The target is a bacterial isochorismatase-like domain-containing protein, and the binder is a 126-residue nanobody (VHH).

Target sequence: MSTLKFTLENIDKVIDRSAMIAPEIDPKKTTLLVLDMQPMCNDPEGALYIPSVGGAPSGQDVIKPVEKVLERFRQEGSQIVFSQWGLRPDGHDKGICALKWPALNPGTPESPASWGNPQTDSFSGTLQPKEGEPVVRRSRFSAFHSTPLGEFMRENKSDTLVIAGISTANCVITSTIDAWNQNYKVVVLADCATAVPSSHTNDTPLGYGQHWEFLRNIQMNYGDVITSDECFERIEAAKSKYQHA

Starting nanobody: QVQLVESGGGLVQAGGSLRLSCAVSGRSFSDYAFGWFRQAPGKEREFVAGIGSSDDYTYVADSAKGRFTISRDNAKNSVYLQMDSLKPEDTALYYCAATRNINPGLLGVEEIYTYWGQGTQVTVSS

Here is the predicted structure of the unmutated complex.
């Protein structure tokens, strides 16, 4: 047998997706989390840009799929929450994160990942929050950590969290675990997420990057890993059910 | 916006040494990480060595480990590749490249490098 290539086109051959927790996605009971779509990760000039390695999309590649998903959930009237990751310019909130990333050295708005830096403060592409679409900011990976995201979901009576954004191995997985621990159905959109490679040059042409292994882990333990198109199909399935009811 | 100009290439006998230089013009030299890449005829371009923007972190490809040393001089806006114990297999066009990416785990990933020099030829004779 030839070696399986890890791509979005081969997702069913890469990830066993037979178990499903959200075969229907009711947009009235769903929060879309647009997770950390910031130029620092999505723009090739960004200090934390995520390159395409091992068949995973780049930070730039995921902008268009996320825009498409955002537009669909807006059309459905779903709750939309945006999140951003960043650090204070004075560095008081960096804590132990800096031990892993000494180059995160806030001190001015020009510093990487610092609030005040346009690469940190902006949203990529056309992903601008509208009136009524809250933005949560935090200095740790989970979008729930010290934010009102959980309160927003409870107010909306959400039972499902759809995650579109980055990175699969950091903010996506940690937010997924926190949502799972709170008994939410989690749906991660594989074409709307990506992760950094695991090492300098170890992401071979056969390319096990963190993106695929974290997607497998999510599907095995925490939620559904689907594409944006499959997400739209599940929305339509929910709407058909309600129309006959 | 930065411009990169490599120099120091040439013909050298196996076992010899060369020092490549990369003169970097433009603002904010200290904000960039740098990499040396090489391309032999008929082969894919490959990573040789990289150096971080804000720490002393360096990473050298396995094929060059123990033989090549990358360094930078912020006062001279220059990046260097000291190549010792040269082998015929080191014959290639050597490129200097720059990135704003601060992740030291990505120094070997060609896609993060947005600025490239024109290259300098290194030829190692047997």
């Amino acid at each position: 047998m030839s070696t399986l290539k890890f791509t979005l086109e081969n997702i069913d051959k890469v990830i066993d997706r037979s178990a499903m927790i959200a075969p229907e996605i009711d947009p009235k009971k769903t929060t879309l989390l647009v997770l950390d779509m910031q130029p620092m990760c999505n723009d090739p000039e960004g200090a934390l840009y995520i390159p395409s390695v091992g068949g995973a999309p780049s930070g730039q590649d995921v902008i268009k799929p996320v825009e498409k998903v955002l537009e669909r959930f807006r059309q459905e009237g779903s709750q939309i929450v945006f999140s951003q990751w960043g650090l204070r310019p004075d560095g008081h909130d960096k804590g132990i994160c800096a031990l892993k990333w000494p180059a995160l050295n806030p001190g001015t708005p020009e510093s990487p990942a610092s609030w005040g830096n346009p690469q940190t403060d902006s949203f990529s592409g056309t992903l601008q929050p509208k009136e009524g679409e809250p933005v949560v900011r935090r200095s740790r990976f989970s979008a729930f950590h010290s934010t009102p995201l959980g309160e927003f979901m409870r107010e909306n009576k959400s039972d499902t969290l759809v995650i579109a954004g980055i990175s699969t191995a950091n903010c996506v997985i940690t937010s997924t675990i926190d949502a799972w621990n709170q008994n939410y159905k989690v749906v991660v959109l594989a074409d709307c997420a990506t992760a950094v490679p695991s090492s300098h040059t170890n992401d071979t042409p056969l390319g096990y990057g963190q993106h695929w292994e974290f997607l497998r882990n999510i599907q095995m333990n925490y939620g559904d890993v689907i594409t944006s198109d499959e997400c739209f199909e599940r929305i339509e399935a929910a709407k058909s059910k309600y129309q006959h009811a | 916006q930065v411009q990169l100009v490599e120099s120091g290439g040439g013909l050298v006998q196996a076992g010899g040494s060369l020092r490549l230089s990369c003169a970097v013009s433009g603002r904010s030299f200290s904000d960039y990480a740098f990499g040396w890449f090489r391309q032999a005829p008929g082969k894919e371009r490959e990573f040789v060595a990289g150096i971080g923007s804000s720490d002393d972190y360096t990473y050298v490809a396995d094929s060059a480990k123990g033989r090549f040393t990358i360094s930078r001089d912020n006062a001279k806006n220059s990046v260097y590749l000291q190549m010792d114990s040269l082998k015929p297999e080191d014959t290639a066009l050597y490129y200097c490249a720059a990135t704003r990416n601060i992740n030291p785990g990505l120094l070997g990933v060609e896609e993060i490098y947005t600025y490239w020099g024109q290259g300098t030829q290194v030829t190692v004779s047997s």

The site consists mostly of loops. The nanobody's CDR3 lies along target residues P44 to S52, reaches the target's W101, A103, L104 and P112, and also meets its P197 and H200. The CDR2 tyrosines Y57 and Y59 rest against H200 as well. Residues are numbered sequentially along each chain, without an antibody numbering scheme, and mutations are always in the binder.

Nothing here has been measured: all structures and binding effects are computed predictions. Each candidate is built on the current lead, initially the starting nanobody, and compared with it.

## Candidate 1: G108->Y/E111->L

Carrying G108->Y/E111->L, the binder is predicted to bind like the current lead. In CDR3, G108 only grazes the target's H200 and T201, whereas tyrosine reaches N202. E111 lies against the target's Y49, P51 and S52, hydrogen-bonding to Y49 and the S52 backbone; leucine cannot make those bonds and keeps only faint contact. A gain may be offsetting a loss, but the pair does not separate them. Neither mutation is kept.

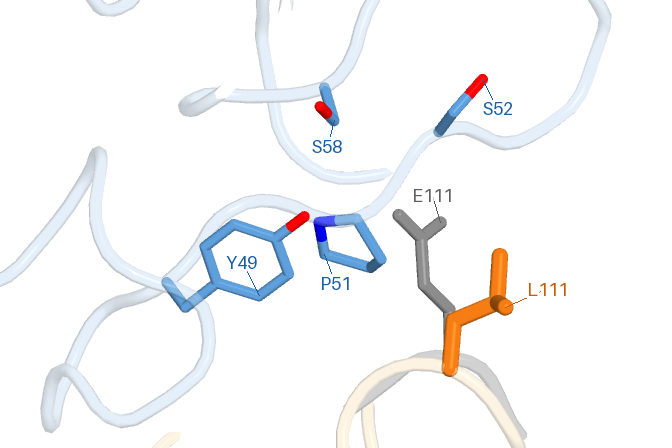
E111->L beside target Y49, P51 and S52, with the old side chain in gray, the new one in orange and target residues in blue. Each close-up shows one of several predicted models, with close polar atoms joined by dashes; the text counts only contacts that most of the models share.

## Candidate 2: L107->F

For predicted binding, L107->F is inconsequential. This CDR3 leucine only brushes the target's H200, and phenylalanine finds no lasting partner, so the larger ring seems to have little to work with. Small contact shifts elsewhere leave the outcome unchanged, and L107 stays.

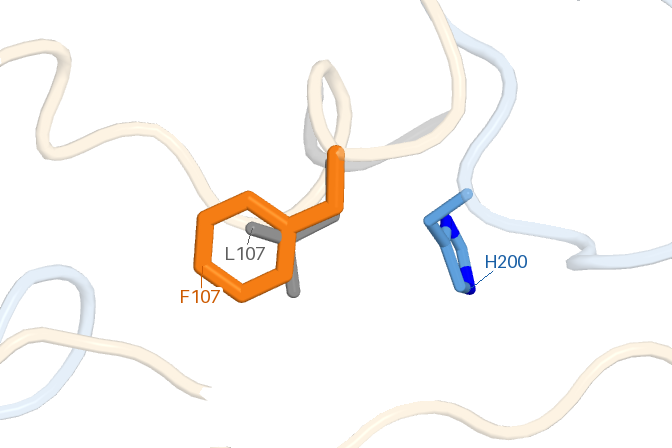
L107->F near target H200.

## Candidate 3: N103->Y

The N103->Y variant is expected to bind no differently. In CDR3, asparagine touches the target's W101, and tyrosine extends that contact to L48 and V196. However, the binder's I102 loses W101, while its L106 and V109 leave P51 for other partners. The ring appears to redistribute the packing without improving it, and is not adopted.

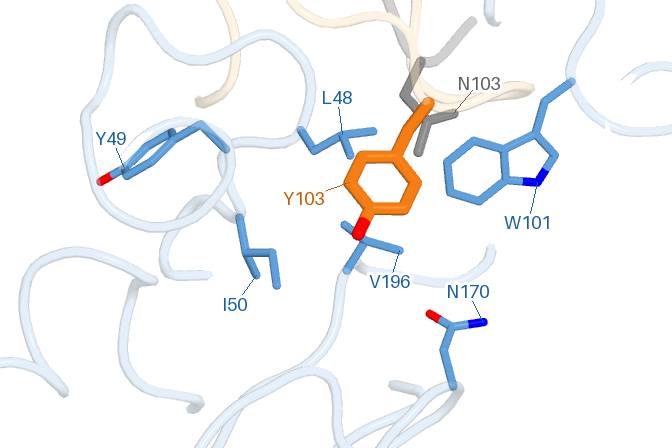
N103->Y among target L48, W101 and V196.

## Candidate 4: G105->H

The computed effect of G105->H on binding is neutral. The CDR3 glycine makes a backbone-to-backbone hydrogen bond with the target's H200. Histidine loses it and only skims S199 and H200. The contacts do not explain why that loss costs so little. The current lead stands.

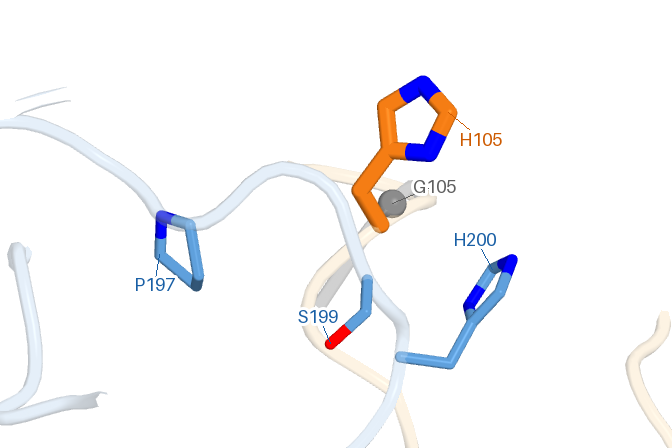
G105->H beside target S199 and H200.

## Candidate 5: G105->L/T114->V

With G105->L/T114->V, the binder is predicted to outperform the current lead. Leucine settles against the target's S199 and H200, supplying side-chain contact that glycine lacks and histidine hardly made. Farther along CDR3, valine preserves threonine's contact with the target's P44 and E45 but gives up the hydrogen bond to E45.

Better nonpolar packing is a plausible explanation, though neither mutation is tested alone. Both carry forward into the new lead.

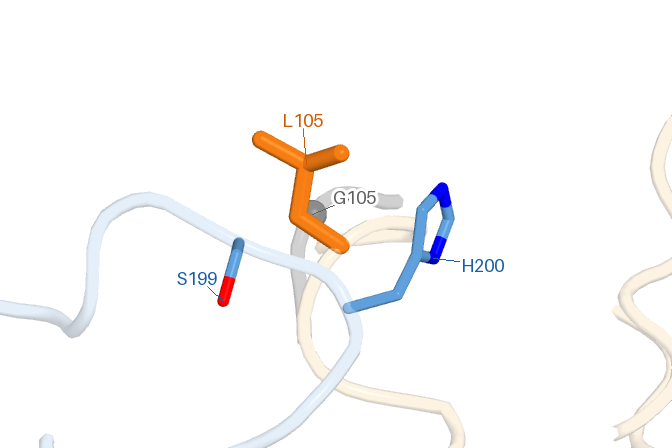
G105->L against target S199 and H200.

## Candidate 6: G108->D

Variant G108->D behaves as an improved binder in the prediction. Where the CDR3 glycine merely grazed the target's H200, aspartate fits against H200, T201 and N202, hydrogen-bonding to both the backbone and the side chains of T201 and N202. The binder's P104 loses its backbone bond to H200.

T201 and N202 lie in a helix, and a short carboxylate is well suited to accepting bonds from exposed backbone amides and polar side chains. That network probably accounts for the gain. D108 joins the current lead.

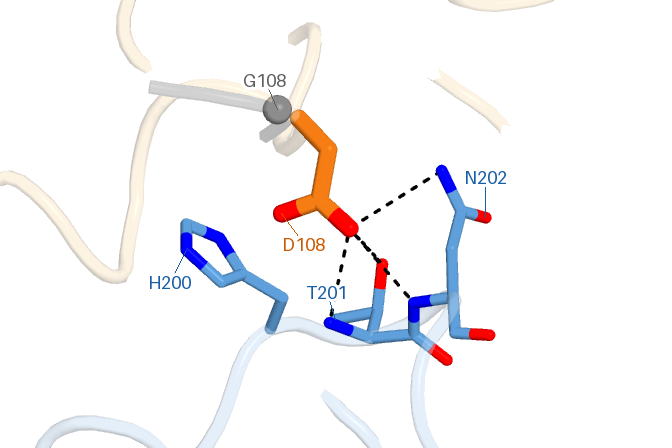
G108->D beside target H200, T201 and N202.

## Candidate 7: Y59->R

Carrying Y59->R, the binder is predicted to bind worse than the current lead. By now this CDR2 tyrosine lies against the target's H200, N202 and D203 and hydrogen-bonds to D203. Arginine might seem a natural partner for that aspartate, yet it holds no stable contact. The binder's Y57 also loses H200, and its L105 loses S199. The flat ring likely supports this patch in a way a flexible charged chain cannot, so Y59 stays.

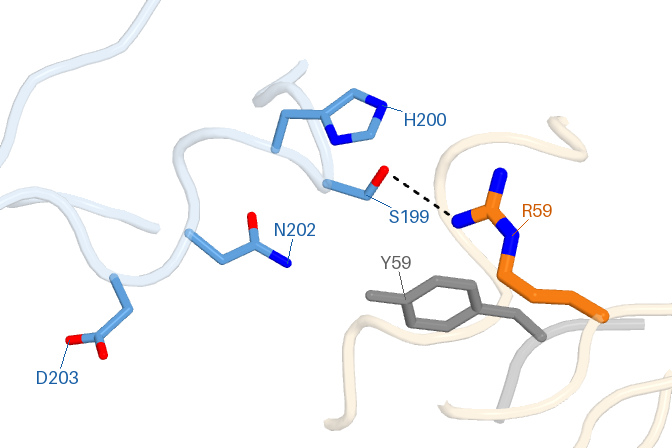
Y59->R near target H200, N202 and D203.

## Candidate 8: D56->N/I102->V

In modelled binding, D56->N/I102->V makes little difference. CDR2 position 56 has no persistent target contact as either residue. In CDR3, I102 sits among the target's A47, L48, A103, L104 and P112, and its backbone bonds to that of A47. The shorter valine loses L48 and L104 but retains the rest, which apparently suffices. Neither mutation is kept.

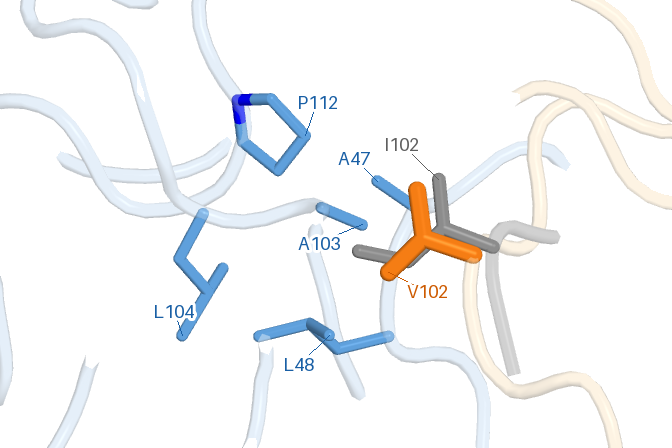
I102->V among target A47, L48, A103, L104 and P112.

## Candidate 9: I102->V

For I102->V alone, the interface is predicted to bind no differently. Valine keeps the backbone bond to the target's A47 and touches A47 and A103, while L48, L104 and P112 drop away. This isolates the shortening as tolerated, suggesting that isoleucine's full reach is not needed. The current lead retains I102.

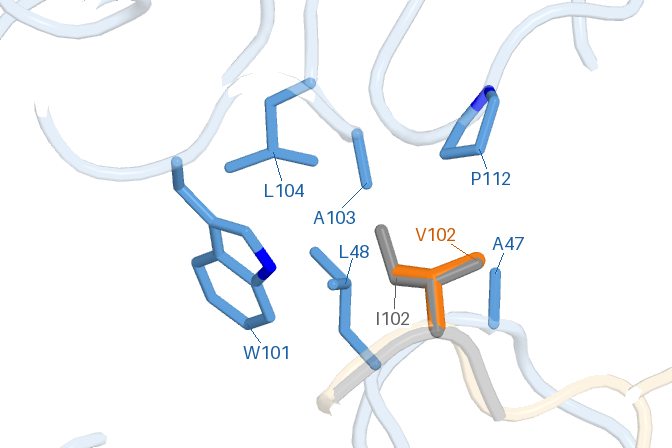
I102->V near target A47, L48, W101, A103, L104 and P112.

## Candidate 10: D55->G/I102->V

The predicted effect of D55->G/I102->V is neutral. Neither aspartate nor glycine at CDR2 position 55 engages the target. Valine now contacts only the target's A47, still with the backbone bond. Its outer contacts thus vary between candidates with similar outcomes, while the hold on A47 persists. The current lead is unchanged.

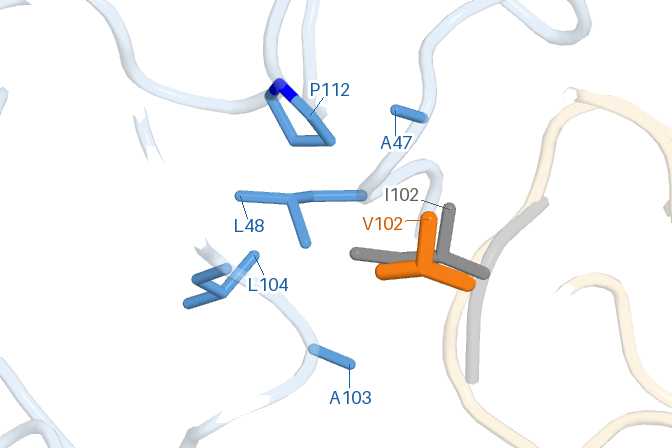
I102->V with target A47, L48, A103, L104 and P112.

## Candidate 11: D55->G

On its own, D55->G matches the current lead in predicted binding. The position stays out of contact, and the binder's L105 picks up the target's S198 without evident benefit. The acidic side chain seems dispensable, but removing it offers nothing, and D55 stays.

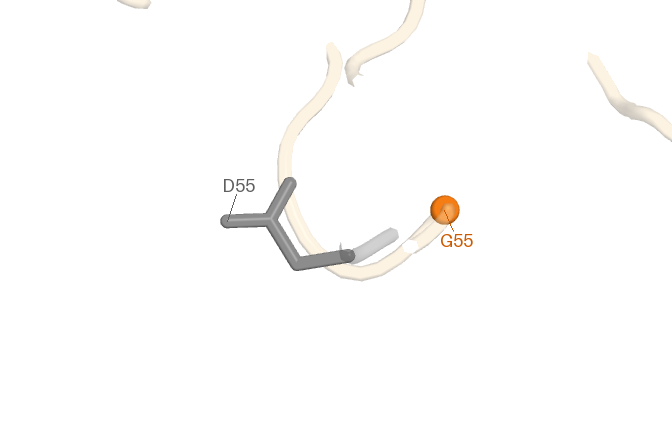
D55->G, with no target residue close enough to be drawn.

## Candidate 12: S54->Y/N101->T

Variant S54->Y/N101->T is modelled as a compromised binder. In CDR2, tyrosine turns serine's glancing contact with the target's A103 into a fuller one. In CDR3, threonine loses asparagine's hydrogen bond to the backbone of the target's Y49 and only grazes A47.

New contacts form elsewhere with the target's E45 and V53, but the binder's Y59 loses its bond to D203, L105 loses S199 and L106 loses P51. Threonine may be too short to replace asparagine, although the added ring could also be responsible. Both mutations are dropped.

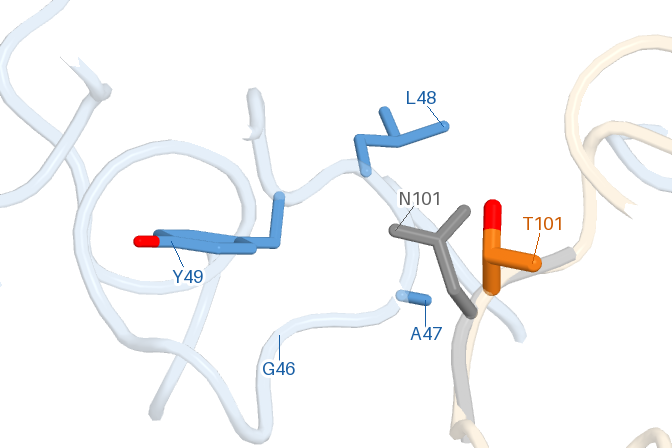
N101->T beside target A47, L48 and Y49.

## Candidate 13: I102->T/E111->P

Carrying I102->T/E111->P, the binder is predicted to bind far worse than the current lead. Threonine keeps the backbone bond to the target's A47 and adds another bond there, but of isoleucine's nonpolar contacts only P112 remains. Proline loses glutamate's bonds to the target's Y49 and S52 and makes little contact with that loop. Contacts from the binder's Y57, Y59 and L105 also thin out.

Valine was tolerated at 102, and leucine at 111 alongside G108->Y, so smaller size or the lost glutamate bonds alone seem insufficient explanations. A hydroxyl in nonpolar surroundings, proline's constraint on CDR3, or both may be the cause. Neither is kept.

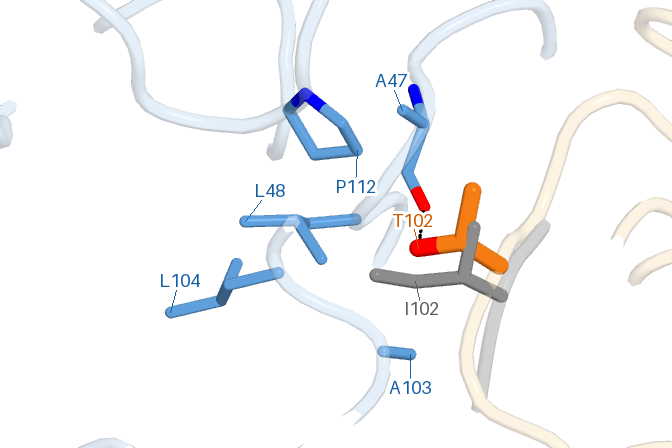
I102->T among target A47, L48, A103, L104 and P112.

## Candidate 14: Y57->R/L106->H

For predicted binding, Y57->R/L106->H is severely harmful. Arginine in CDR2 loses both the ring contact and the hydrogen bond that tyrosine makes with the target's H200. In CDR3, leucine lies against the target's P51 and P197, a good nonpolar match, whereas the more polar histidine contacts S199 instead.

The whole binder shifts. Its N103 gains bonds to the backbone of the target's L48 and Y49, but its Y59 loses H200 and the bond to D203. Two supports appear to go at once, and their shares of the damage are unknown. The current lead stands.

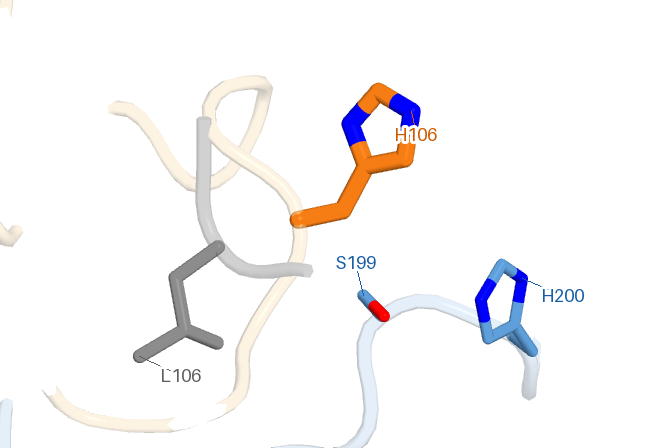
L106->H near target S199 and H200, with the old binder laid onto the new pose.

## Candidate 15: L105->I/V109->D

The L105->I/V109->D variant is expected to bind much as the current lead does. Isoleucine keeps leucine's contacts with the target's S199 and H200, including a backbone bond to H200, and adds S198. Nearby in CDR3, aspartate retains valine's contact with the target's P51 and hydrogen-bonds to T201.

Meanwhile, the binder's D108 loses its bond to the T201 side chain and gains one from its own backbone to N202. The second carboxylate may simply take over part of the first one's job. Neither mutation carries forward.

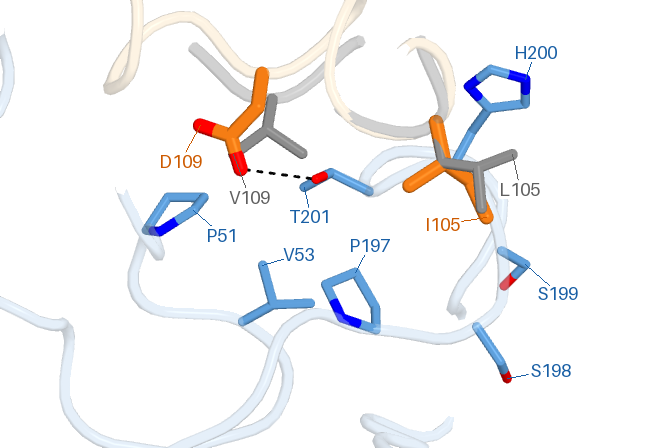
L105->I/V109->D beside target P51, S198, S199, H200 and T201.

## Candidate 16: D31->S

The computed effect of D31->S on binding is neutral. This CDR1 position has no sustained target contact before or after, which probably explains the indifference. The binder's L105 again picks up the target's S198 without changing the outcome. D31 stays.

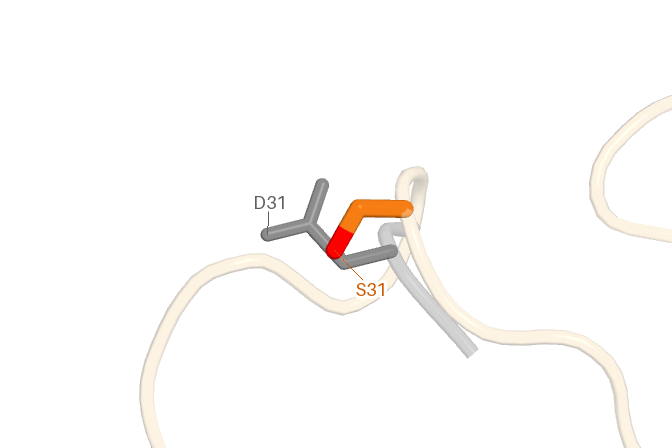
D31->S, with no target residue near enough to be drawn.

## Final design and what the target favors

The best design is candidate 6, carrying G105->L/G108->D/T114->V. It is predicted to bind better than the starting nanobody, with moderate confidence in the modelled interface.

Final sequence: QVQLVESGGGLVQAGGSLRLSCAVSGRSFSDYAFGWFRQAPGKEREFVAGIGSSDDYTYVADSAKGRFTISRDNAKNSVYLQMDSLKPEDTALYYCAATRNINPLLLDVEEIYVYWGQGTQVTVSS

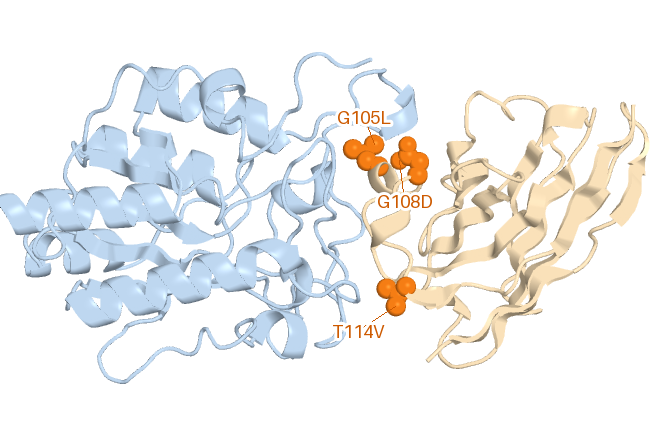
The final complex, with the target in pale blue, the binder in pale orange and the side chains that differ from the start as orange spheres.

The predictions favor a binder that surrounds the target's S199 to D203 stretch. The clearest single gain is aspartate at binder position 108, hydrogen-bonding to T201 and N202. Around H200, they favor tyrosines at 57 and 59 and a branched nonpolar residue at 105, where leucine helps in combination with V114.

Along the target's P44 to S52 loop, the favored binder has isoleucine or valine at 102 with its backbone bonded to A47, asparagine at 101 bonded to the Y49 backbone, and leucine at 106 against P51 and P197. E111 supplies further hydrogen bonds, V109 and I112 cover P51, and V114 and Y115 meet E45, though their individual contributions are not isolated.

The predictions argue against arginine at 59 and, as pairs, against S54->Y/N101->T and especially I102->T/E111->P and Y57->R/L106->H. Larger rings at 103 or 107, and the mutations tried away from the interface at 31, 55 and 56, bring no predicted benefit.